Researcher: The target is a UspA domain-containing protein from Dialister.

Target sequence: MIAREIHKILIPVDDSKMSDRAFDYGMDMAKLFDAEVHVIYVANGEGMSTPDFTVHFNEKNDDTSPLKEKGAAVLARLMKRVPEGVKVHQEILLGSPEVMIALTAEDDGADLIIMGSSGRNSFSSMFLGSVSYYTVHHVKCPVLLIK

Starting minibinder: MSKIKVNVVDISGPDAPPVSEENRALAERVARFLSRFFGLDDAEFFQHVEDGRLVSVAFADGDIRLLLNGNPELFELLAEQ

In silico complex, binder last:
Amino acid sequence: MIAREIHKILIPVDDSKMSDRAFDYGMDMAKLFDAEVHVIYVANGEGMSTPDFTVHFNEKNDDTSPLKEKGAAVLARLMKRVPEGVKVHQEILLGSPEVMIALTAEDDGADLIIMGSSGRNSFSSMFLGSVSYYTVHHVKCPVLLIK
Amino acid sequence: MSKIKVNVVDISGPDAPPVSEENRALAERVARFLSRFFGLDDAEFFQHVEDGRLVSVAFADGDIRLLLNGNPELFELLAEQ
Repeated sequence: MIAREIHKILIPVDDSKMSDRAFDYGMDMAKLFDAEVHVIYVANGEGMSTPDFTVHFNEKNDDTSPLKEKGAAVLARLMKRVPEGVKVHQEILLGSPEVMIALTAEDDGADLIIMGSSGRNSFSSMFLGSVSYYTVHHVKCPVLLIK
Repeated sequence: MSKIKVNVVDISGPDAPPVSEENRALAERVARFLSRFFGLDDAEFFQHVEDGRLVSVAFADGDIRLLLNGNPELFELLAEQ
């Protein structure tokens, strides 16, 4: 009977136009429902092949600053577009995007994930890239994919 | 006001019953919300019902495509907007 409220929106971002559109629509959605937003950038460095938790806690890696520099730049650019009154928490995570997005959604208790699709723009992969496919099939909350 | 087309299909199996009037009405209200929210003019919506419940909404309009995979409570919330 009682409809579920949207209080927490998770928005995974990268350096793509689809991600930028997802962020902007996410801001509009947050305003509409008076929801808070968690914006994450998942850095998956060159040579990191393991999509699991061990990458997330590899804090002894002295050379993580290049991995975080791109995420910091992307987040800084997007944060300039946050509307007044929308509460946004930003974070850079290290690891596999597929795993980190799903774990963050669970830890946040996210009510909605809004993210860009990273798939090829062809009929065989029209709506879903590997990250968005994993997210839709592994998280329990609704997912809005923007292409 | 935008002109939208709503296609609703039950995906429960080969012997799925016709989509109920309640689910068609819900699907149409969700499509109207999404059309307003995204500023769509001539959108075509493709919505799936499974086990008597609306489970997904997809939209294709040129190169921009949207997919909302949700639950009945979310769709009812959106339909109220």

Modeller: All structures and binding effects here are computed predictions, not experimental measurements.

Researcher: Does L66P+N71L damage binding?

Modeller: It does; predicted binding suffers badly. Binder L66, on strand 4, rests against target I146, while loop residue N71 only grazes target R4 and P142. No reliable complex emerges. Proline may distort a strand that pairs with the target's backbone, though neither edit is isolated.

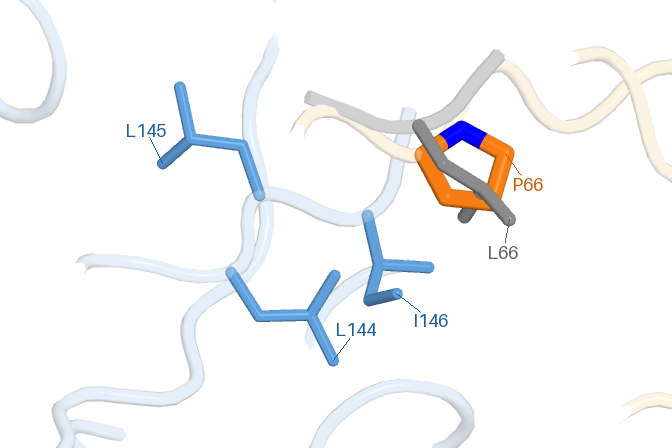
L66P near target L144, L145 and I146, with the old side chain gray, the new one orange and target residues blue. These views use one predicted model apiece and draw its polar contacts as dashes; the description keeps to bonds found in a majority of the models.

Researcher: Does N71Y+L74Q cost us any binding?

Modeller: Yes, modelled binding drops, and the placement is uncertain. Binder L74, on helix 2, sits against target I6 and P142, a nonpolar patch that probably suits glutamine poorly. The tyrosine may also contribute.

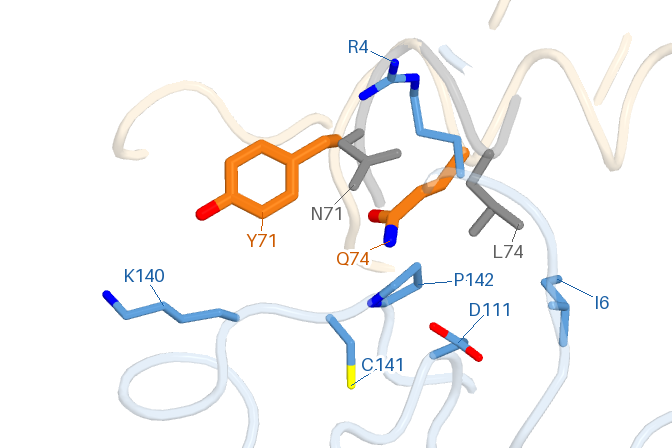
N71Y+L74Q near target R4, I6 and P142.

Researcher: Predict the consequence of F37E+L66F for target engagement.

Modeller: Probably far weaker engagement. Binder F37, on helix 1, lies against target Y25, D28 and M29. Glutamate could repel that aspartate, and phenylalanine at 66 could crowd target I146, but no dependable pose confirms either.

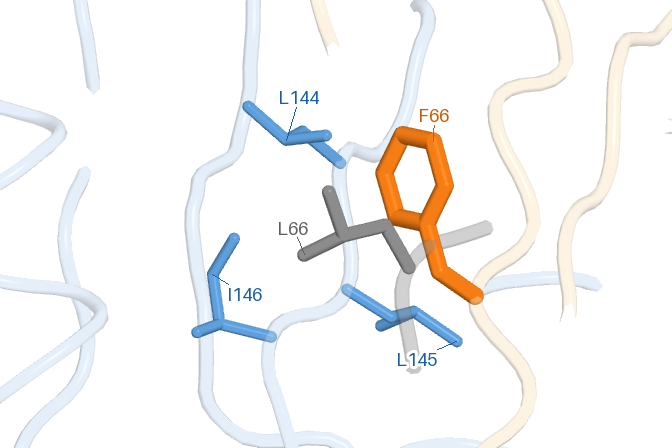
L66F near target L144, L145 and I146.

Researcher: How does I64L+L68F+L74D affect binding strength?

Modeller: Predicted strength falls sharply. Binder I64 only brushes target K147, while L68 contacts target L144. The new contacts are unresolved, but a charge at 74, facing nonpolar target I6 and P142, is a plausible liability.

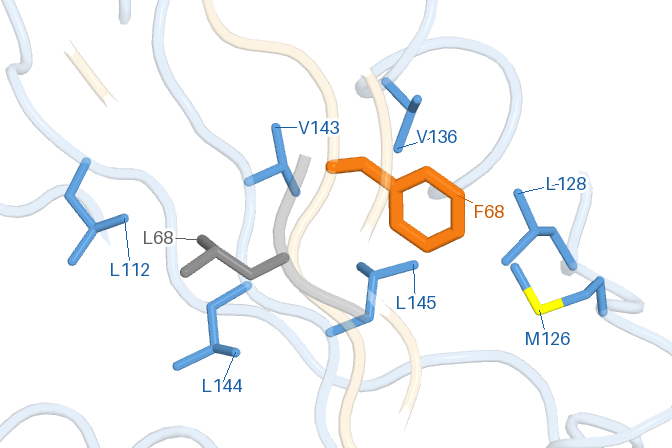
L68F near target L112, V143 and L144.

Researcher: Assess whether F38L+L67F+L68R damages binding.

Modeller: It does, severely, in the prediction, leaving no trustworthy pose. Binder F38 nestles among target Y25, L144 and I146, and binder L67 pairs with target L145. Shrinking 38 and charging 68 could both spoil the packing around target L144.

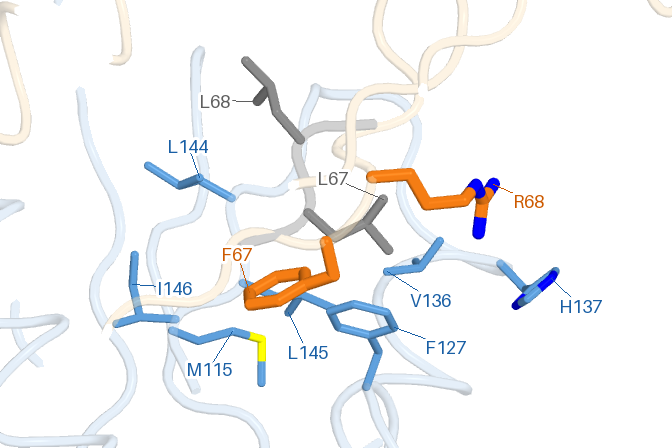
L67F+L68R laid onto the earlier design's pose, near target V136, L144 and L145.

Researcher: Does F37M+F38Y cost us anything?

Modeller: Yes, much of the predicted binding, with no settled pose. Both binder phenylalanines touch target Y25. Methionine gives up a flat ring, and tyrosine may push a hydroxyl into nonpolar surroundings.

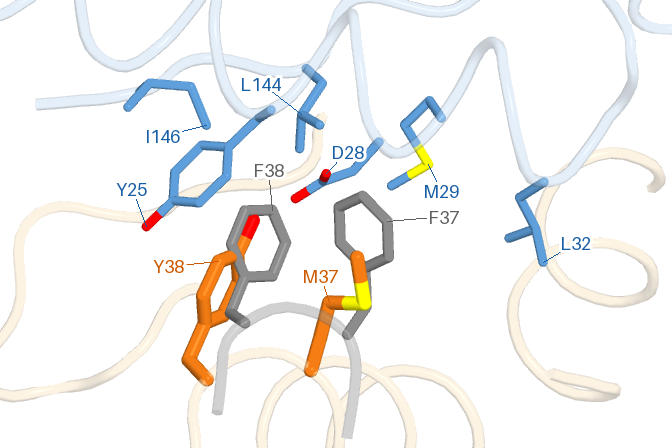
F37M+F38Y near target Y25, M29, L144 and I146.

Researcher: What should F33V+L66M do to engagement?

Modeller: Probably weaken it greatly. Binder F33, on helix 1, leans on target L32. Valine is shorter and less suited to helices, while methionine is more flexible than the leucine against target I146. Without a credible pose, either could be responsible.

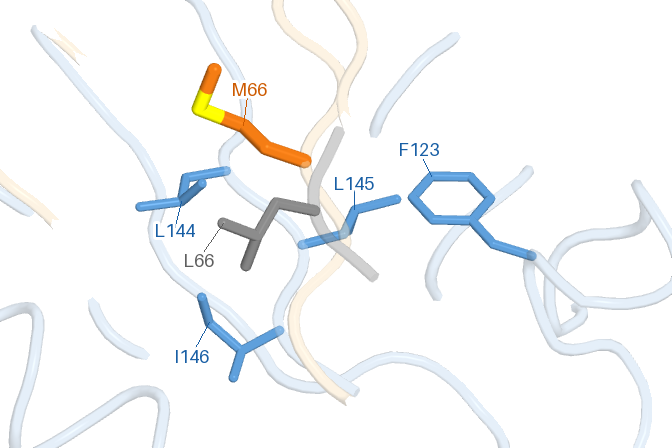
L66M near target F123, L144 and I146.

Researcher: Identify the impact of F37W+F38E on binding strength.

Modeller: Computed strength decreases, and the docking is unreliable. Glutamate would bring a charge between target Y25, L144 and I146, and tryptophan may be too bulky beside target M29.

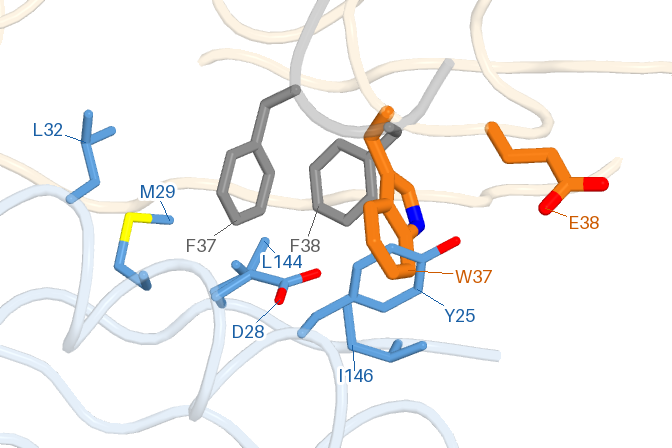
F37W+F38E laid onto the earlier design's pose, near target Y25, M29 and L144.

Researcher: Does A58S+F59D harm binding?

Modeller: It does; expected binding suffers heavily. Neither strand 3 position holds a steady target contact beforehand, and the variant has no reliable placement, so contacts don't explain this.

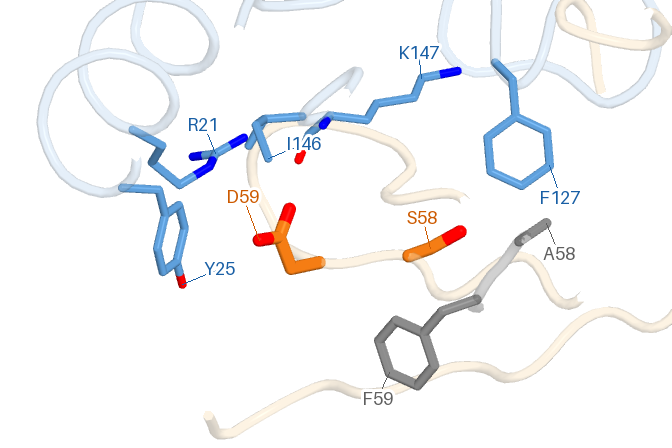
A58S+F59D laid onto the earlier design's pose, near target R21, Y25 and K147.

Researcher: Is there a binding cost to F37Y+N69M+Q81L?

Modeller: Yes, a large predicted one. Binder N69 touches target V136 and makes a backbone hydrogen bond with target V143, while binder Q81 meets target F33. Both become nonpolar as the ring at 37 gains a hydroxyl. With the complex unresolved, the cause stays open.

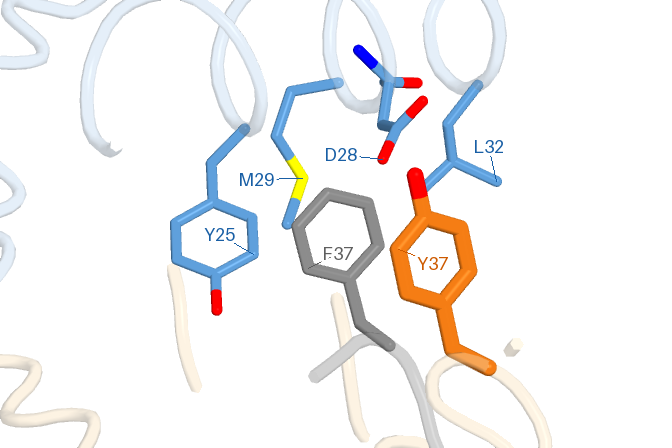
F37Y near target Y25, D28, M29 and L32.

Researcher: Predict the consequence of L67F alone.

Modeller: Probably far weaker engagement, so the starting design remains the current lead. Binder L67 meets target L145 through both packing and a backbone hydrogen bond. The variant finds no convincing pose, suggesting that the ring fits poorly in this version of strand 4.

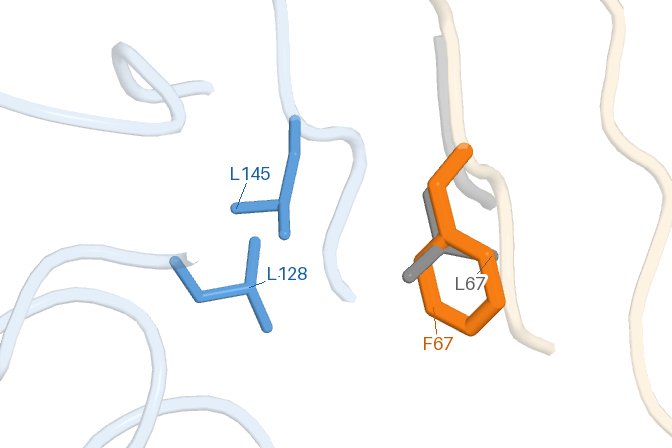
L67F near target L128 and L145.

Researcher: What does H48R+R65A do to binding strength?

Modeller: Predicted strength increases, making this the current lead. Binder position 48, on strand 2, has no steady target contact either way. Binder R65 has a backbone hydrogen bond with target K147, whereas A65 merely skims target L145 and I146. Those contacts don't explain the gain, and neither edit can claim it alone.

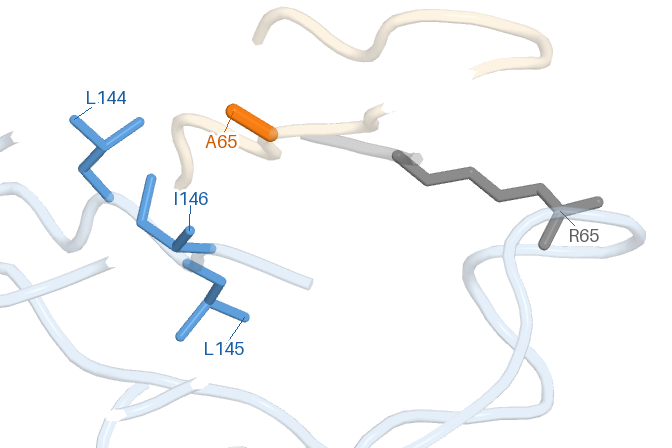
R65A, with the old binder laid onto the new pose, near target L144, L145 and I146.

Researcher: Assess whether L67F damages binding in this background.

Modeller: It doesn't; modelled binding improves, and the edit joins the current lead. Here binder L67 only grazes target V143 and L144. F67 packs against target M126, V136 and L145 and bonds to the backbone of L145. The same edit fares badly before H48R+R65A, so that pair probably lets the strand sit where a ring fits.

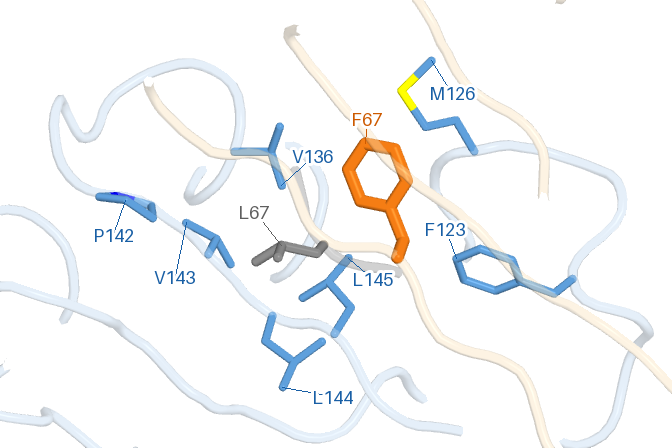
L67F near target M126, V136 and L145.

Researcher: Does N69F+L77A cost us anything?

Modeller: No, it gains predicted binding, and both edits carry forward. Binder F69 keeps the contacts with target V136 and V143 and adds L145. On helix 2, L77 presses on target R4, E5, I6 and F33, which alanine scarcely reaches. Binder F37 gains target L32 and binder I64 gains target I146, while binder F67 loses target V136.

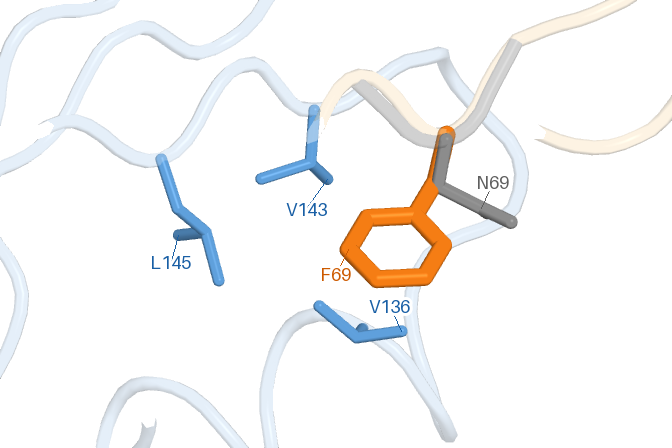
N69F near target V136, V143 and L145.

Researcher: Predict the consequence of the reversal A77L.

Modeller: Probably weaker engagement, so alanine stays. Leucine regains target E5, I6 and F33, and binder F67 picks up target K147. However, binder D63 loses its backbone hydrogen bond to target R21, and binder I64 leaves target I146. More local packing seems to compromise the fit elsewhere.

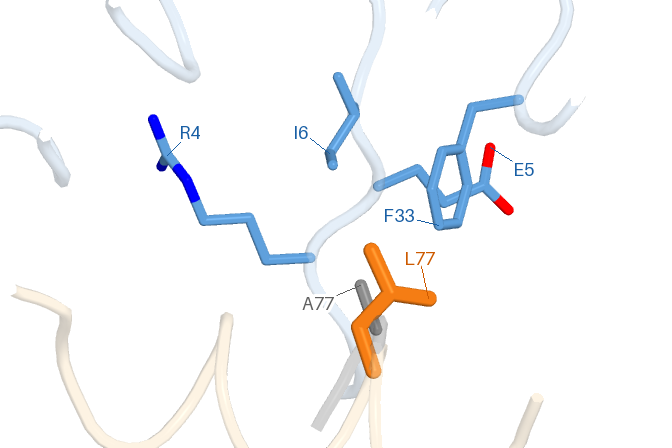
A77L near target R4, E5, I6 and F33.

Researcher: Identify the impact of F59D+A77L.

Modeller: Computed binding strength decreases greatly. Binder position 59 still has no steady target contact, while L77 meets target I2, I6 and F33. The pose shifts: binder F33, F37 and F38 lose target M29, Y25 and L144 respectively. New contacts from binder F38 to target M29 and binder L66 to target Y25 apparently don't compensate.

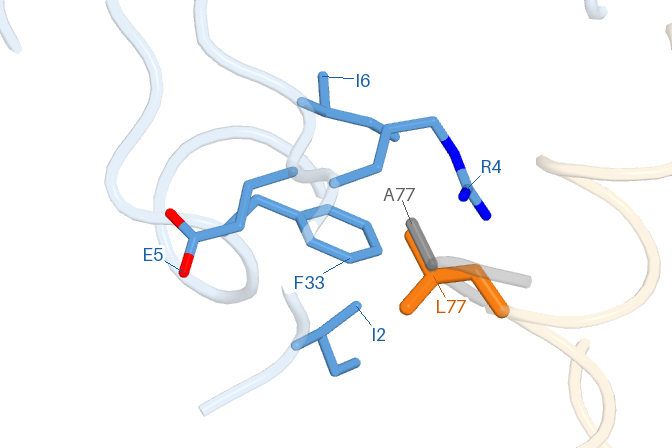
A77L near target I2, I6 and F33.

Researcher: Does I4F+F38L+L68F damage binding?

Modeller: It does; predicted binding suffers badly. Binder position 4 stays off the interface, and F68 adds target L112 to L144. But binder L38 keeps only target Y25, losing L144 and I146, and contacts with target R21 and L32 disappear elsewhere. The smaller side chain at 38 is a likely, though unisolated, cause.

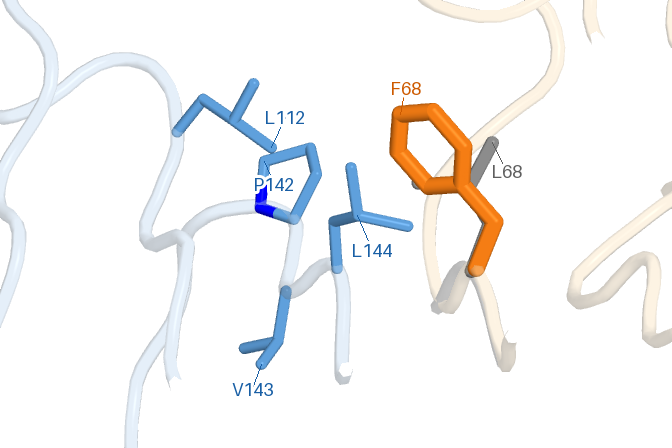
L68F near target L112 and L144.

Researcher: Does Q47F+F59D+F69N cost us any binding?

Modeller: No, it gains modelled binding and becomes the current lead. Binder positions 47 and 59 have no steady target contact before or after. Binder N69 trades phenylalanine's contacts for hydrogen bonds to the backbone of target V136, V139 and C141, a job suited to an amide.

The pose shifts, pairing binder D63 and A65 with target K147 and L145 and setting binder L66 on target L144, while some contacts with target R21, M29 and L32 go. The new pairing may explain the gain, but no edit is isolated. F59D also appears in two much poorer variants, so its effect may depend on context.

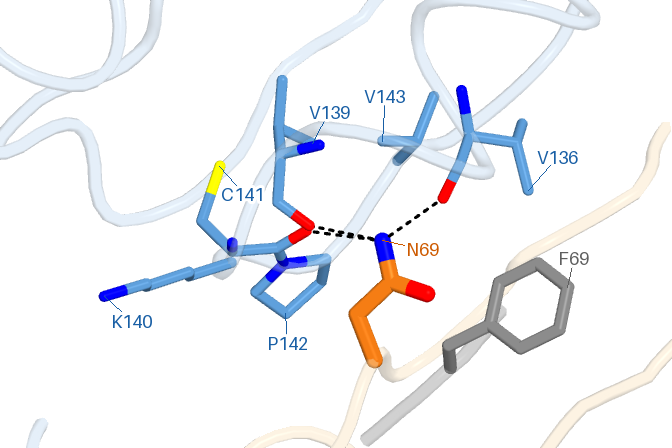
F69N, with the old binder laid onto the new pose, near target V136, V139 and C141.

Researcher: Which design ranks highest overall?

Modeller: That one, with Q47F+H48R+F59D+R65A+L67F+L77A relative to the start and far better predicted binding.

Its sequence: MSKIKVNVVDISGPDAPPVSEENRALAERVARFLSRFFGLDDAEFFFRVEDGRLVSVADADGDIALFLNGNPELFEALAEQ

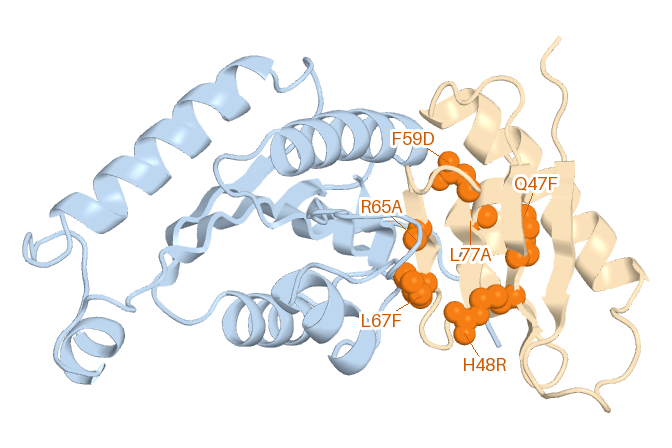
The whole final complex, target pale blue and binder pale orange, with side chains that differ from the start as orange spheres.

Researcher: What does this target want from a binder?

Modeller: The predictions favor a strand paired with the target's own: binder D63, A65 and F67 bond backbone to backbone with target K147, L145 and V143, a register two residues away from the starting one. Along it, they favor leucine at 66 against target L144 and, once H48R+R65A is present, phenylalanine at 67 against target V136 and L145. Asparagines at 69 and 71 then hydrogen-bond to the target backbone between V136 and C141.

Nonpolar packing flanks that strand. Binder F33 covers target L32, binder F37 covers target Y25, D28 and M29, and binder F38 bridges target Y25, L144 and I146. Binder L74 meets target I6 and P142, binder L78 and Q81 meet target F33, and alanine is preferred to leucine at 77.

The predictions disfavor variants with proline in the pairing strand, charges at 37, 38, 68 or 74, or smaller side chains replacing the helix 1 phenylalanines, although each of those warnings rests on combined edits.